The starting design is an 81-residue minibinder modelled against a polyketide cyclase from Mycobacterium.

Starting binder: MNKEELVEKVAKKFPTYFLFIIFYVGVEQLEKLVEKYGDTGSKEEIIKKLQEKLYKMFKGYLKEIDERIEIYKEYYDLATQ

Target: MPTFTVTKRLAAPPDAVWAVLADFGNVDWIPGPSDVRVEGAGPGMRRFIAASTEKPVIETLIWIKPDERALSYEIANNPMPVSRFVAVNTVTDSADAPGESTVVWDIDYEPIGDDAAARDAMESVYGLMAGWVQDFARARSPK

The predicted pose of the binder on its target:
Amino acid sequence: MPTFTVTKRLAAPPDAVWAVLADFGNVDWIPGPSDVRVEGAGPGMRRFIAASTEKPVIETLIWIKPDERALSYEIANNPMPVSRFVAVNTVTDSADAPGESTVVWDIDYEPIGDDAAARDAMESVYGLMAGWVQDFARARSPK
Amino acid sequence: MNKEELVEKVAKKFPTYFLFIIFYVGVEQLEKLVEKYGDTGSKEEIIKKLQEKLYKMFKGYLKEIDERIEIYKEYYDLATQ
């Protein structure tokens, strides 16, 4: 099964970055208007992105392991050209840069059509998301 | 008005944050295309490359991309002054 990995170093502490990502129902770290509805809490919870539209993007939390700073989620009605999308997201210390984090998304996917286009979309979207997560985490860290 | 001000101005016009994400990816892709082809390609060629790339990356959003192509042209002008 095809896999794709996004690895980013964020200039923010691991606990601050994890706090952003672990709050699965809160997407305030994304710039722009929010149209998100949340159902449930903990594993099995869903966030409906573009909830007021005909075909919202649906993200379901599969599992979360706070002690390991790791979680997994899947995306349905994915705007990227994939029919299957399951991500494992981990946050670790950056050993050679104290106060910084290494964030990984390990993605199990199935492309619809051109695999290179699917990979381009995942790299671009997650690259932007990493930067936004960094900015949000930094804004909430003690100054 | 600079590029950042243009992006923020138009971000408030998106009905959903996912369309905002697609727009922002388009801005990033346009900057890369200008960096790669700006010395040799025309504006029209670069915008067409952008449009085709976004069509592949976000199948099912062709209408939304087309409706916003003029914004990308405006961004191009600001980025290449």

The binder's second helix supplies most of the interface. Its Ile21, Tyr24, Val25, Glu28 and Gln29 lie along a helical stretch of the target bearing Ser124, Val125, Leu128 and Trp132. Binder Thr16, Tyr17 and Phe20 reach the target around Ile30 to Gly32, Ile49 and Ala50. Binder Met57 and Phe58 also meet the helical stretch, while Phe18, Lys59 and Tyr61 rest against the target loop holding Pro79 and Pro81. All structures and effects here come from comparing computed models, and none is measured. Each variant is judged against the baseline, the best design so far.

What happens when the binder's loop takes the swap Phe58→Tyr?

Result: Predicted affinity decreases sharply. Phe58 rests on target Val125, and the variant cannot be placed reliably. The only addition is a hydroxyl, which may be hard to accommodate against this nonpolar patch.

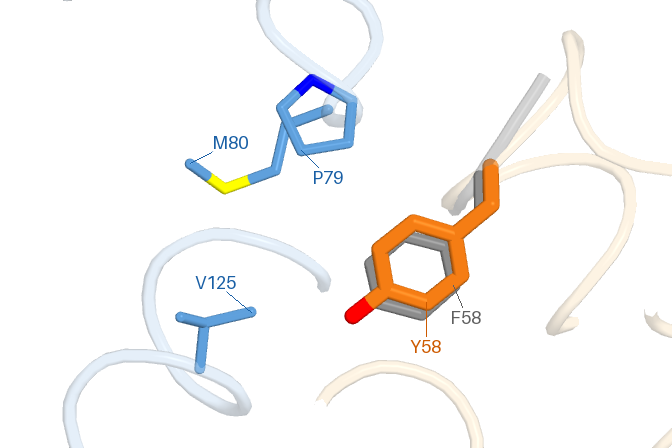
Phe58→Tyr, with the old side chain in gray, the new one in orange, and target Pro79, Met80 and Val125 in blue. Each close-up shows one of several predicted models, with close polar atoms joined by dashes; the text follows the consensus of the predictions, so the two can differ.

How does Lys56→Leu, in the binder's third helix, fare?

Result: Predicted binding is about the same, and Lys56 stays. Either side chain only grazes target Pro81, Asp114 and Ala117, so leucine probably finds little surface to bury.

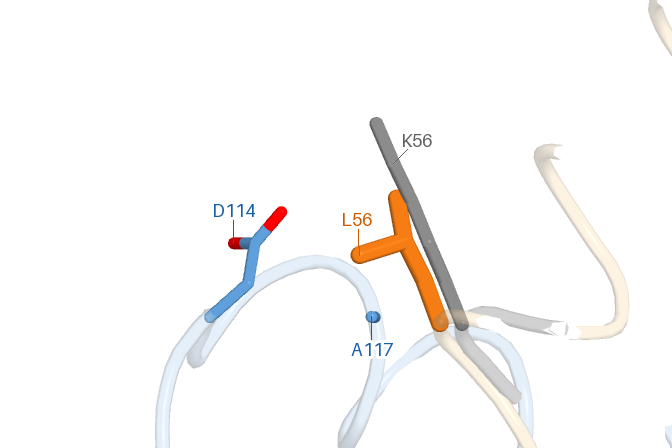
Lys56→Leu beside target Asp114 and Ala117.

What comes of pairing Ile21→Ser with Phe58→Leu?

Result: The pair is predicted to weaken binding greatly. In the baseline, both residues contact target Val125, and Ile21 also meets target Trp132. The variant has no dependable placement. Shrinking both side chains plausibly hollows out a shared hydrophobic patch, though their effects cannot be separated.

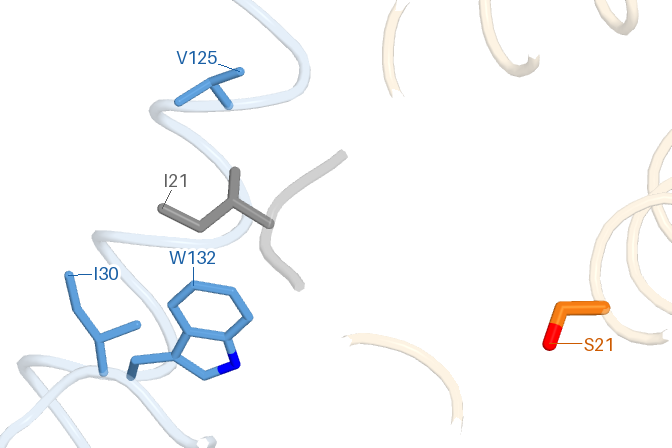
Ile21→Ser near target Ile30, Val125 and Trp132, with the variant laid onto the earlier pose.

And if Ile21→Ser comes with Glu28→Arg, in the same helix?

Result: The predicted effect is negative. Ser21 loses target Trp132 and hardly reaches Val125, while Arg28 lies against target Ser124 instead of Leu128. Binder Tyr17 picks up a contact with Trp132. Lost nonpolar bulk is a likely cause, but the charge reversal may also matter.

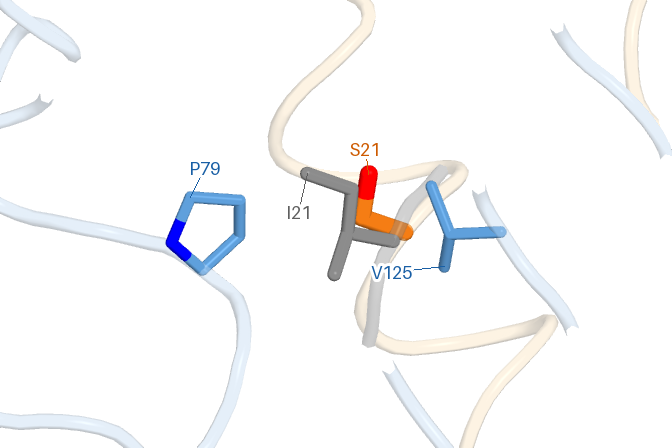
Ile21→Ser near target Pro79 and Val125, with the old binder laid onto the new pose.

What does Pro15→Ser do in the loop before the second helix?

Result: Predicted affinity is essentially unchanged, so the swap is not kept. Proline only brushes target Asp35, and serine brushes target Pro33 and Asp35, consistent with a position on the rim of the interface.

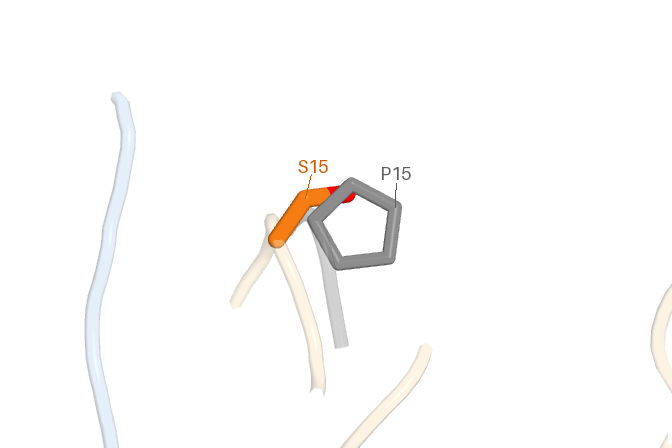
Pro15→Ser, with no target residue close enough to be drawn.

How do Phe18→Trp and Lys59→Ile fare together?

Result: They are predicted to destabilize the complex severely. Phe18 and Lys59 originally lean on target Pro79 and Pro81, respectively, and the variant's position is too uncertain to describe. The larger ring may crowd the interface, or the branched isoleucine may strain the binder's loop.

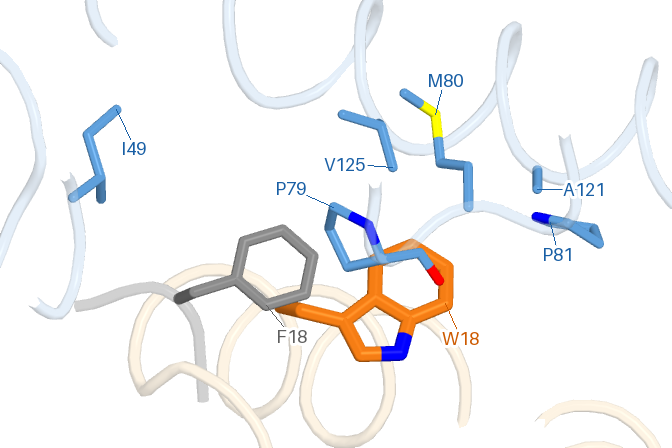
Phe18→Trp among target Ile49, Pro79, Met80, Pro81, Ala121 and Val125.

What follows from Pro15→Tyr with Val25→Tyr?

Result: Predicted affinity decreases steeply. Pro15 is peripheral, whereas Val25 sits directly against target Ser124 and Leu128. A tyrosine may not fit between the helices there, but the variant yields no trustworthy arrangement, and neither swap is tested alone.

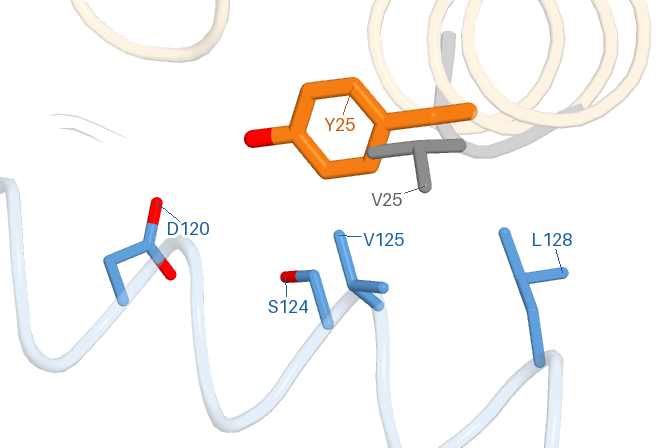
Val25→Tyr facing target Asp120, Ser124, Val125 and Leu128.

What about Ile21→Gln together with Phe58→Val?

Result: The predicted effect is strongly negative. The original residues cover target Val125 and Trp132 between them, and the variant finds no convincing fit. A polar amide and a smaller side chain are probably poor cover for this hydrophobic surface.

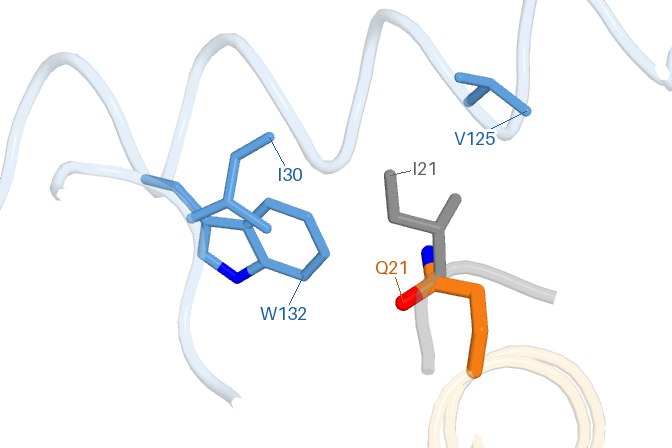
Ile21→Gln near target Ile30, Val125 and Trp132, with the variant laid onto the earlier pose.

What does the loop swap Lys59→Pro do?

Result: Predicted affinity increases, and this variant becomes the baseline. Pro59 keeps the lysine's contact with target Pro81, and neighbouring binder Phe58 now also reaches target Ala121. Proline restricts the backbone, so it may hold the loop in a shape that seats Phe58 better.

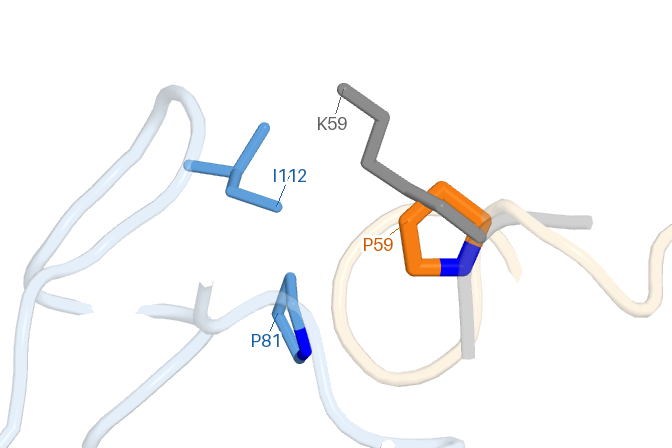
Lys59→Pro beside target Pro81 and Ile112.

How does the design respond to Lys53→Asn in its third helix?

Result: The swap is predicted to weaken binding and is dropped. Lys53 just reaches target Asp120, while asparagine makes no lasting contact. Binder Phe58 loses target Ala121, although Ile21 gains target Ile30. A long, positive side chain near the aspartate may help more than its light contact suggests.

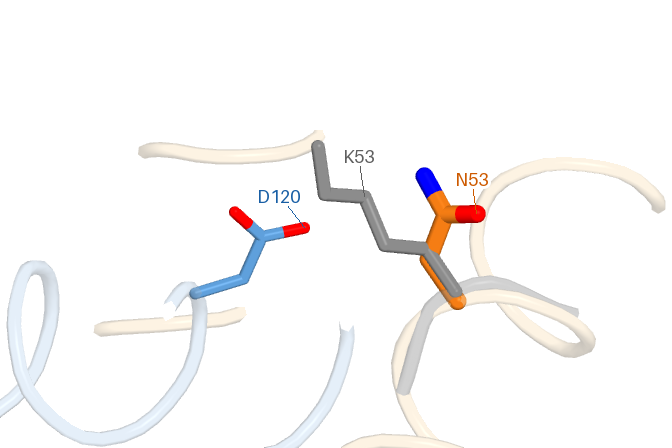
Lys53→Asn opposite target Asp120.

What is the effect of Tyr17→His, early in the second helix?

Result: Predicted binding holds about level, and Tyr17 stays. In this baseline, tyrosine hydrogen-bonds to target Ser34 and the Val27 backbone. Histidine bonds to the target's Pro33 backbone instead, keeping most of the loop contacts but losing Val36 and Ile49. Binder Ile21 also gains target Ile30, so the changes may roughly cancel.

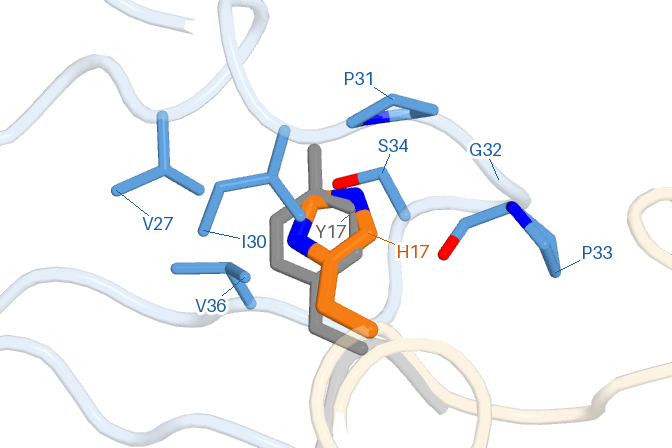
Tyr17→His against target Val27, Ile30 to Ser34, and Val36.

What happens with Gln29→Ile plus Pro59→Ile?

Result: A large decrease in affinity is predicted. Gln29 hydrogen-bonds to target Ser124, which an isoleucine side chain cannot do, and replacing Pro59 removes the backbone restraint beside target Pro81. Either loss could matter, and the variant is not placed firmly enough to tell.

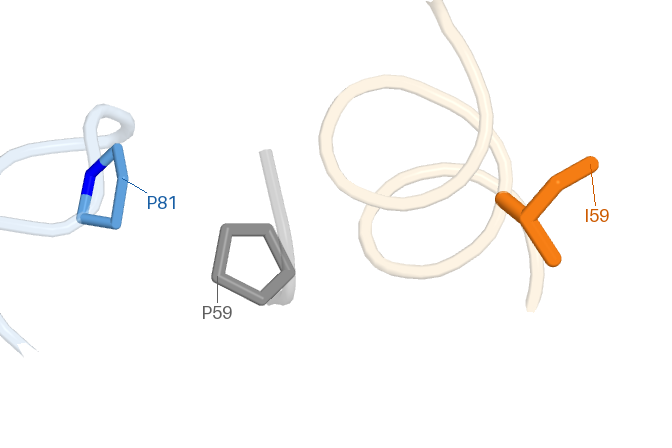
Pro59→Ile beside target Pro81, with the variant laid onto the earlier pose.

What do Phe18→Asp and Ile21→Phe do in the second helix?

Result: Together they are predicted to strengthen binding, and both enter the baseline. Phe18 has no consistent contact in the outgoing baseline. Asp18 meets target Ala51, Ser52 and Pro79, hydrogen-bonding to the side chain and backbone of Ser52, natural partners for a carboxylate. Binder Thr16 also bonds to that backbone. Phe21 keeps target Val125 and Trp132 and adds Ile30, which binder Tyr17 gives up along with target Val36. This variant alone cannot divide the credit.

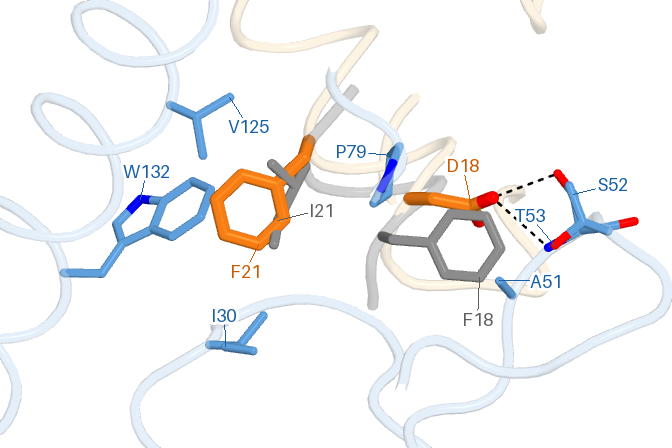
Phe18→Asp and Ile21→Phe with target Ile30, Ala51, Ser52, Pro79, Val125 and Trp132.

How do Lys53→Arg and Met57→Val, both in the third helix, fare?

Result: The predicted effect is large and negative. Lys53 forms a salt bridge with target Asp120 in this baseline, and arginine fails to keep it despite having the same charge. Val57 retains target Ala121 but loses the methionine's contact with Asp120. Other contacts also go, including binder Gln29's hydrogen bond to target Ser124, suggesting that side-chain shape here affects how the whole binder sits.

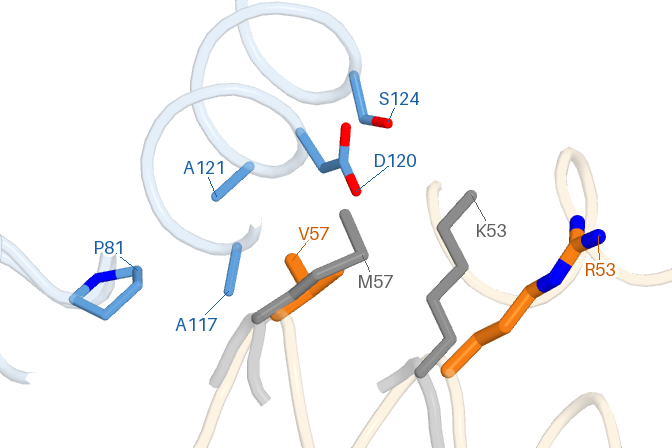
Lys53→Arg and Met57→Val near target Pro81, Ala117, Asp120, Ala121 and Ser124.

What comes of combining Phe20→Tyr with Pro59→Thr?

Result: The combination is predicted to destabilize the complex markedly. Tyr20 stays on target Pro31 to Pro33 but loses Ile30 and Trp132, and Thr59 only skims target Pro79 and Pro81. Binder Thr16 lets go of target Ala51 and Ser52. Added polarity and a looser loop may outweigh the new contacts made by binder Tyr17 and Phe58.

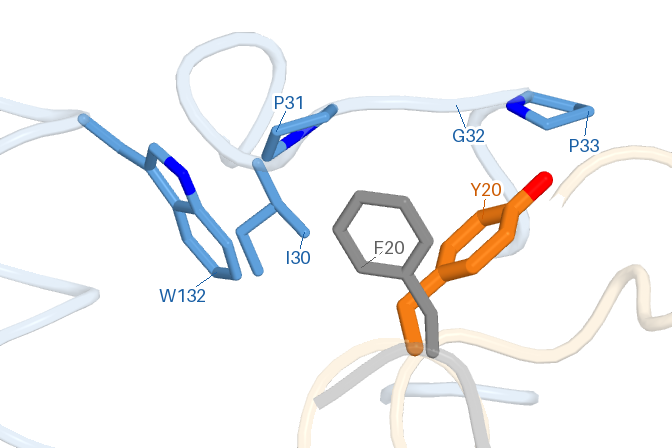
Phe20→Tyr beside target Ile30 to Pro33 and Trp132.

What happens when Thr16→Gly accompanies Tyr17→Lys?

Result: Predicted affinity decreases, and the baseline stands. Lys17 trades the tyrosine's contacts with target Ile49 and Val57 for hydrogen bonds to the target backbone at Ile30 and Gly32. Gly16, however, loses the threonine's hold on target Ala50 to Ser52, and binder Asp18 stops bonding to Ser52. Flexible glycine may be unsettling that network.

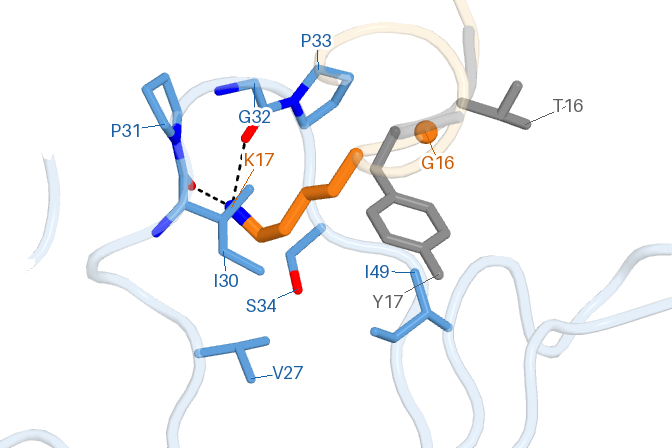
Thr16→Gly and Tyr17→Lys near target Val27, Ile30 to Ser34, and Ile49.

What happens when Phe20→Val accompanies Tyr17→Lys?

Result: The pair is predicted to stabilize the complex, and both swaps are carried forward. Lys17 keeps contact with target Ile49 and hydrogen-bonds to the target backbone at Val27, Ile30, Gly32 and Pro33, where tyrosine bonds only to Pro33. Backbone carbonyls suit lysine's charged tip. Val20 touches only target Pro31, giving up the phenylalanine's wider reach, which includes Trp132. It may leave the loop room to settle around the lysine, though neither swap is isolated.

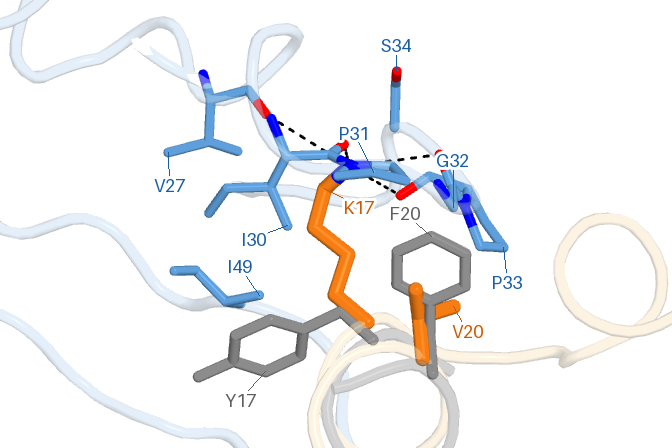
Tyr17→Lys and Phe20→Val near target Val27, Ile30 to Ser34, and Ile49.

What is the effect of Phe21→Ile with Tyr24→Glu?

Result: The predicted effect is neutral, and neither is kept. Ile21 loses target Met129, and Glu24 loses target Leu128 while staying on Trp132. Binder Val25 gains target Val125 and Leu128, which may compensate.

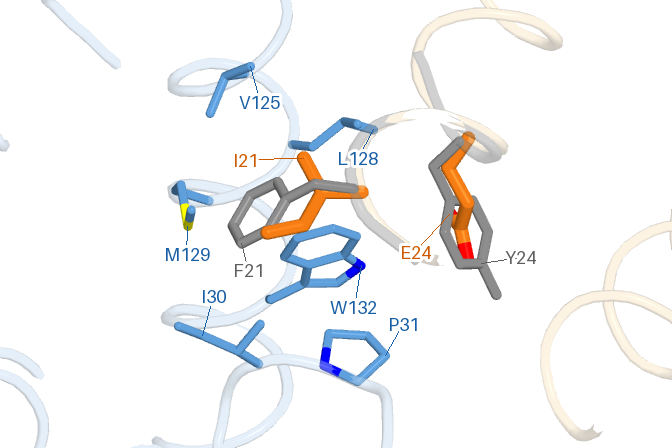
Phe21→Ile and Tyr24→Glu with target Ile30, Pro31, Val125, Leu128, Met129 and Trp132.

What does Phe21→Ile do alone?

Result: Predicted affinity stays about the same, and Phe21 remains. Isoleucine misses target Met129 but covers Ile30, Val125 and Trp132, while binder Val25 again gains contacts and Lys17 adds target Pro33. Since either residue serves here, Asp18 is the likelier source of the earlier gain, although the surrounding sequence has since changed.

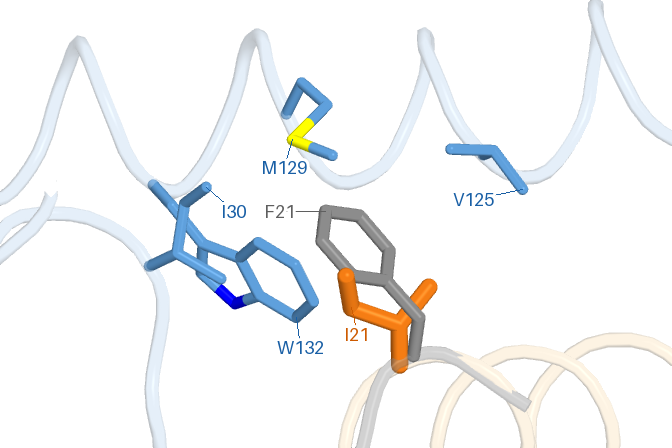
Phe21→Ile among target Ile30, Val125, Met129 and Trp132.

The best design overall carries Tyr17→Lys, Phe18→Asp, Phe20→Val, Ile21→Phe and Lys59→Pro. It is predicted to bind far more strongly than the start, and its interface is modelled with confidence.

Best design: MNKEELVEKVAKKFPTKDLVFIFYVGVEQLEKLVEKYGDTGSKEEIIKKLQEKLYKMFPGYLKEIDERIEIYKEYYDLATQ

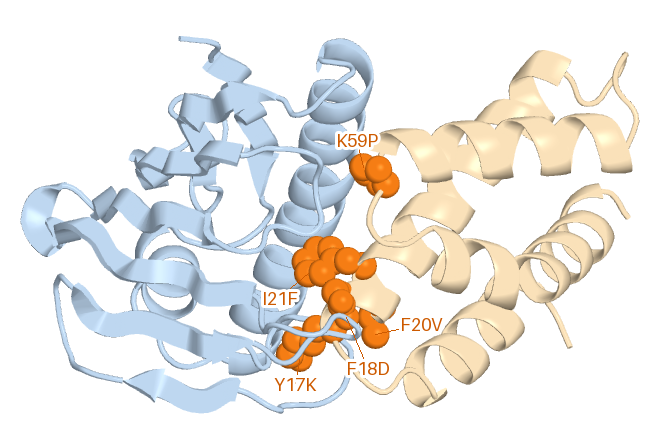
The whole final complex, with the target in pale blue, the binder in pale orange, and side chains that differ from the start as orange spheres.

What does this target want from a binder?

The predictions favor a hydrophobic centre with polar anchors beside it. At the centre, binder position 21 takes phenylalanine or isoleucine against target Ile30, Val125 and Trp132. Binder Met57 and Phe58 cover target Ala121 and Val125, and proline is preferred at binder position 59, against target Pro81. The favored anchors are binder Lys17, alongside Val20, for the target backbone from Val27 to Pro33, and binder Thr16 and Asp18 for target Ser52. Binder Gln29 and Lys53 are worth keeping near target Ser124 and Asp120. There is some latitude at binder positions 15, 24 and 56, which tolerate serine, glutamate and leucine, respectively.

The clearest swaps to avoid are Phe58→Tyr and Lys53→Asn, each predicted to weaken binding on its own. Paired swaps give less certain warnings against polar residues at binder position 21, smaller ones at 57 or 58, bulky rings at 25, tryptophan at 18, glycine at 16, and isoleucine or threonine at 59.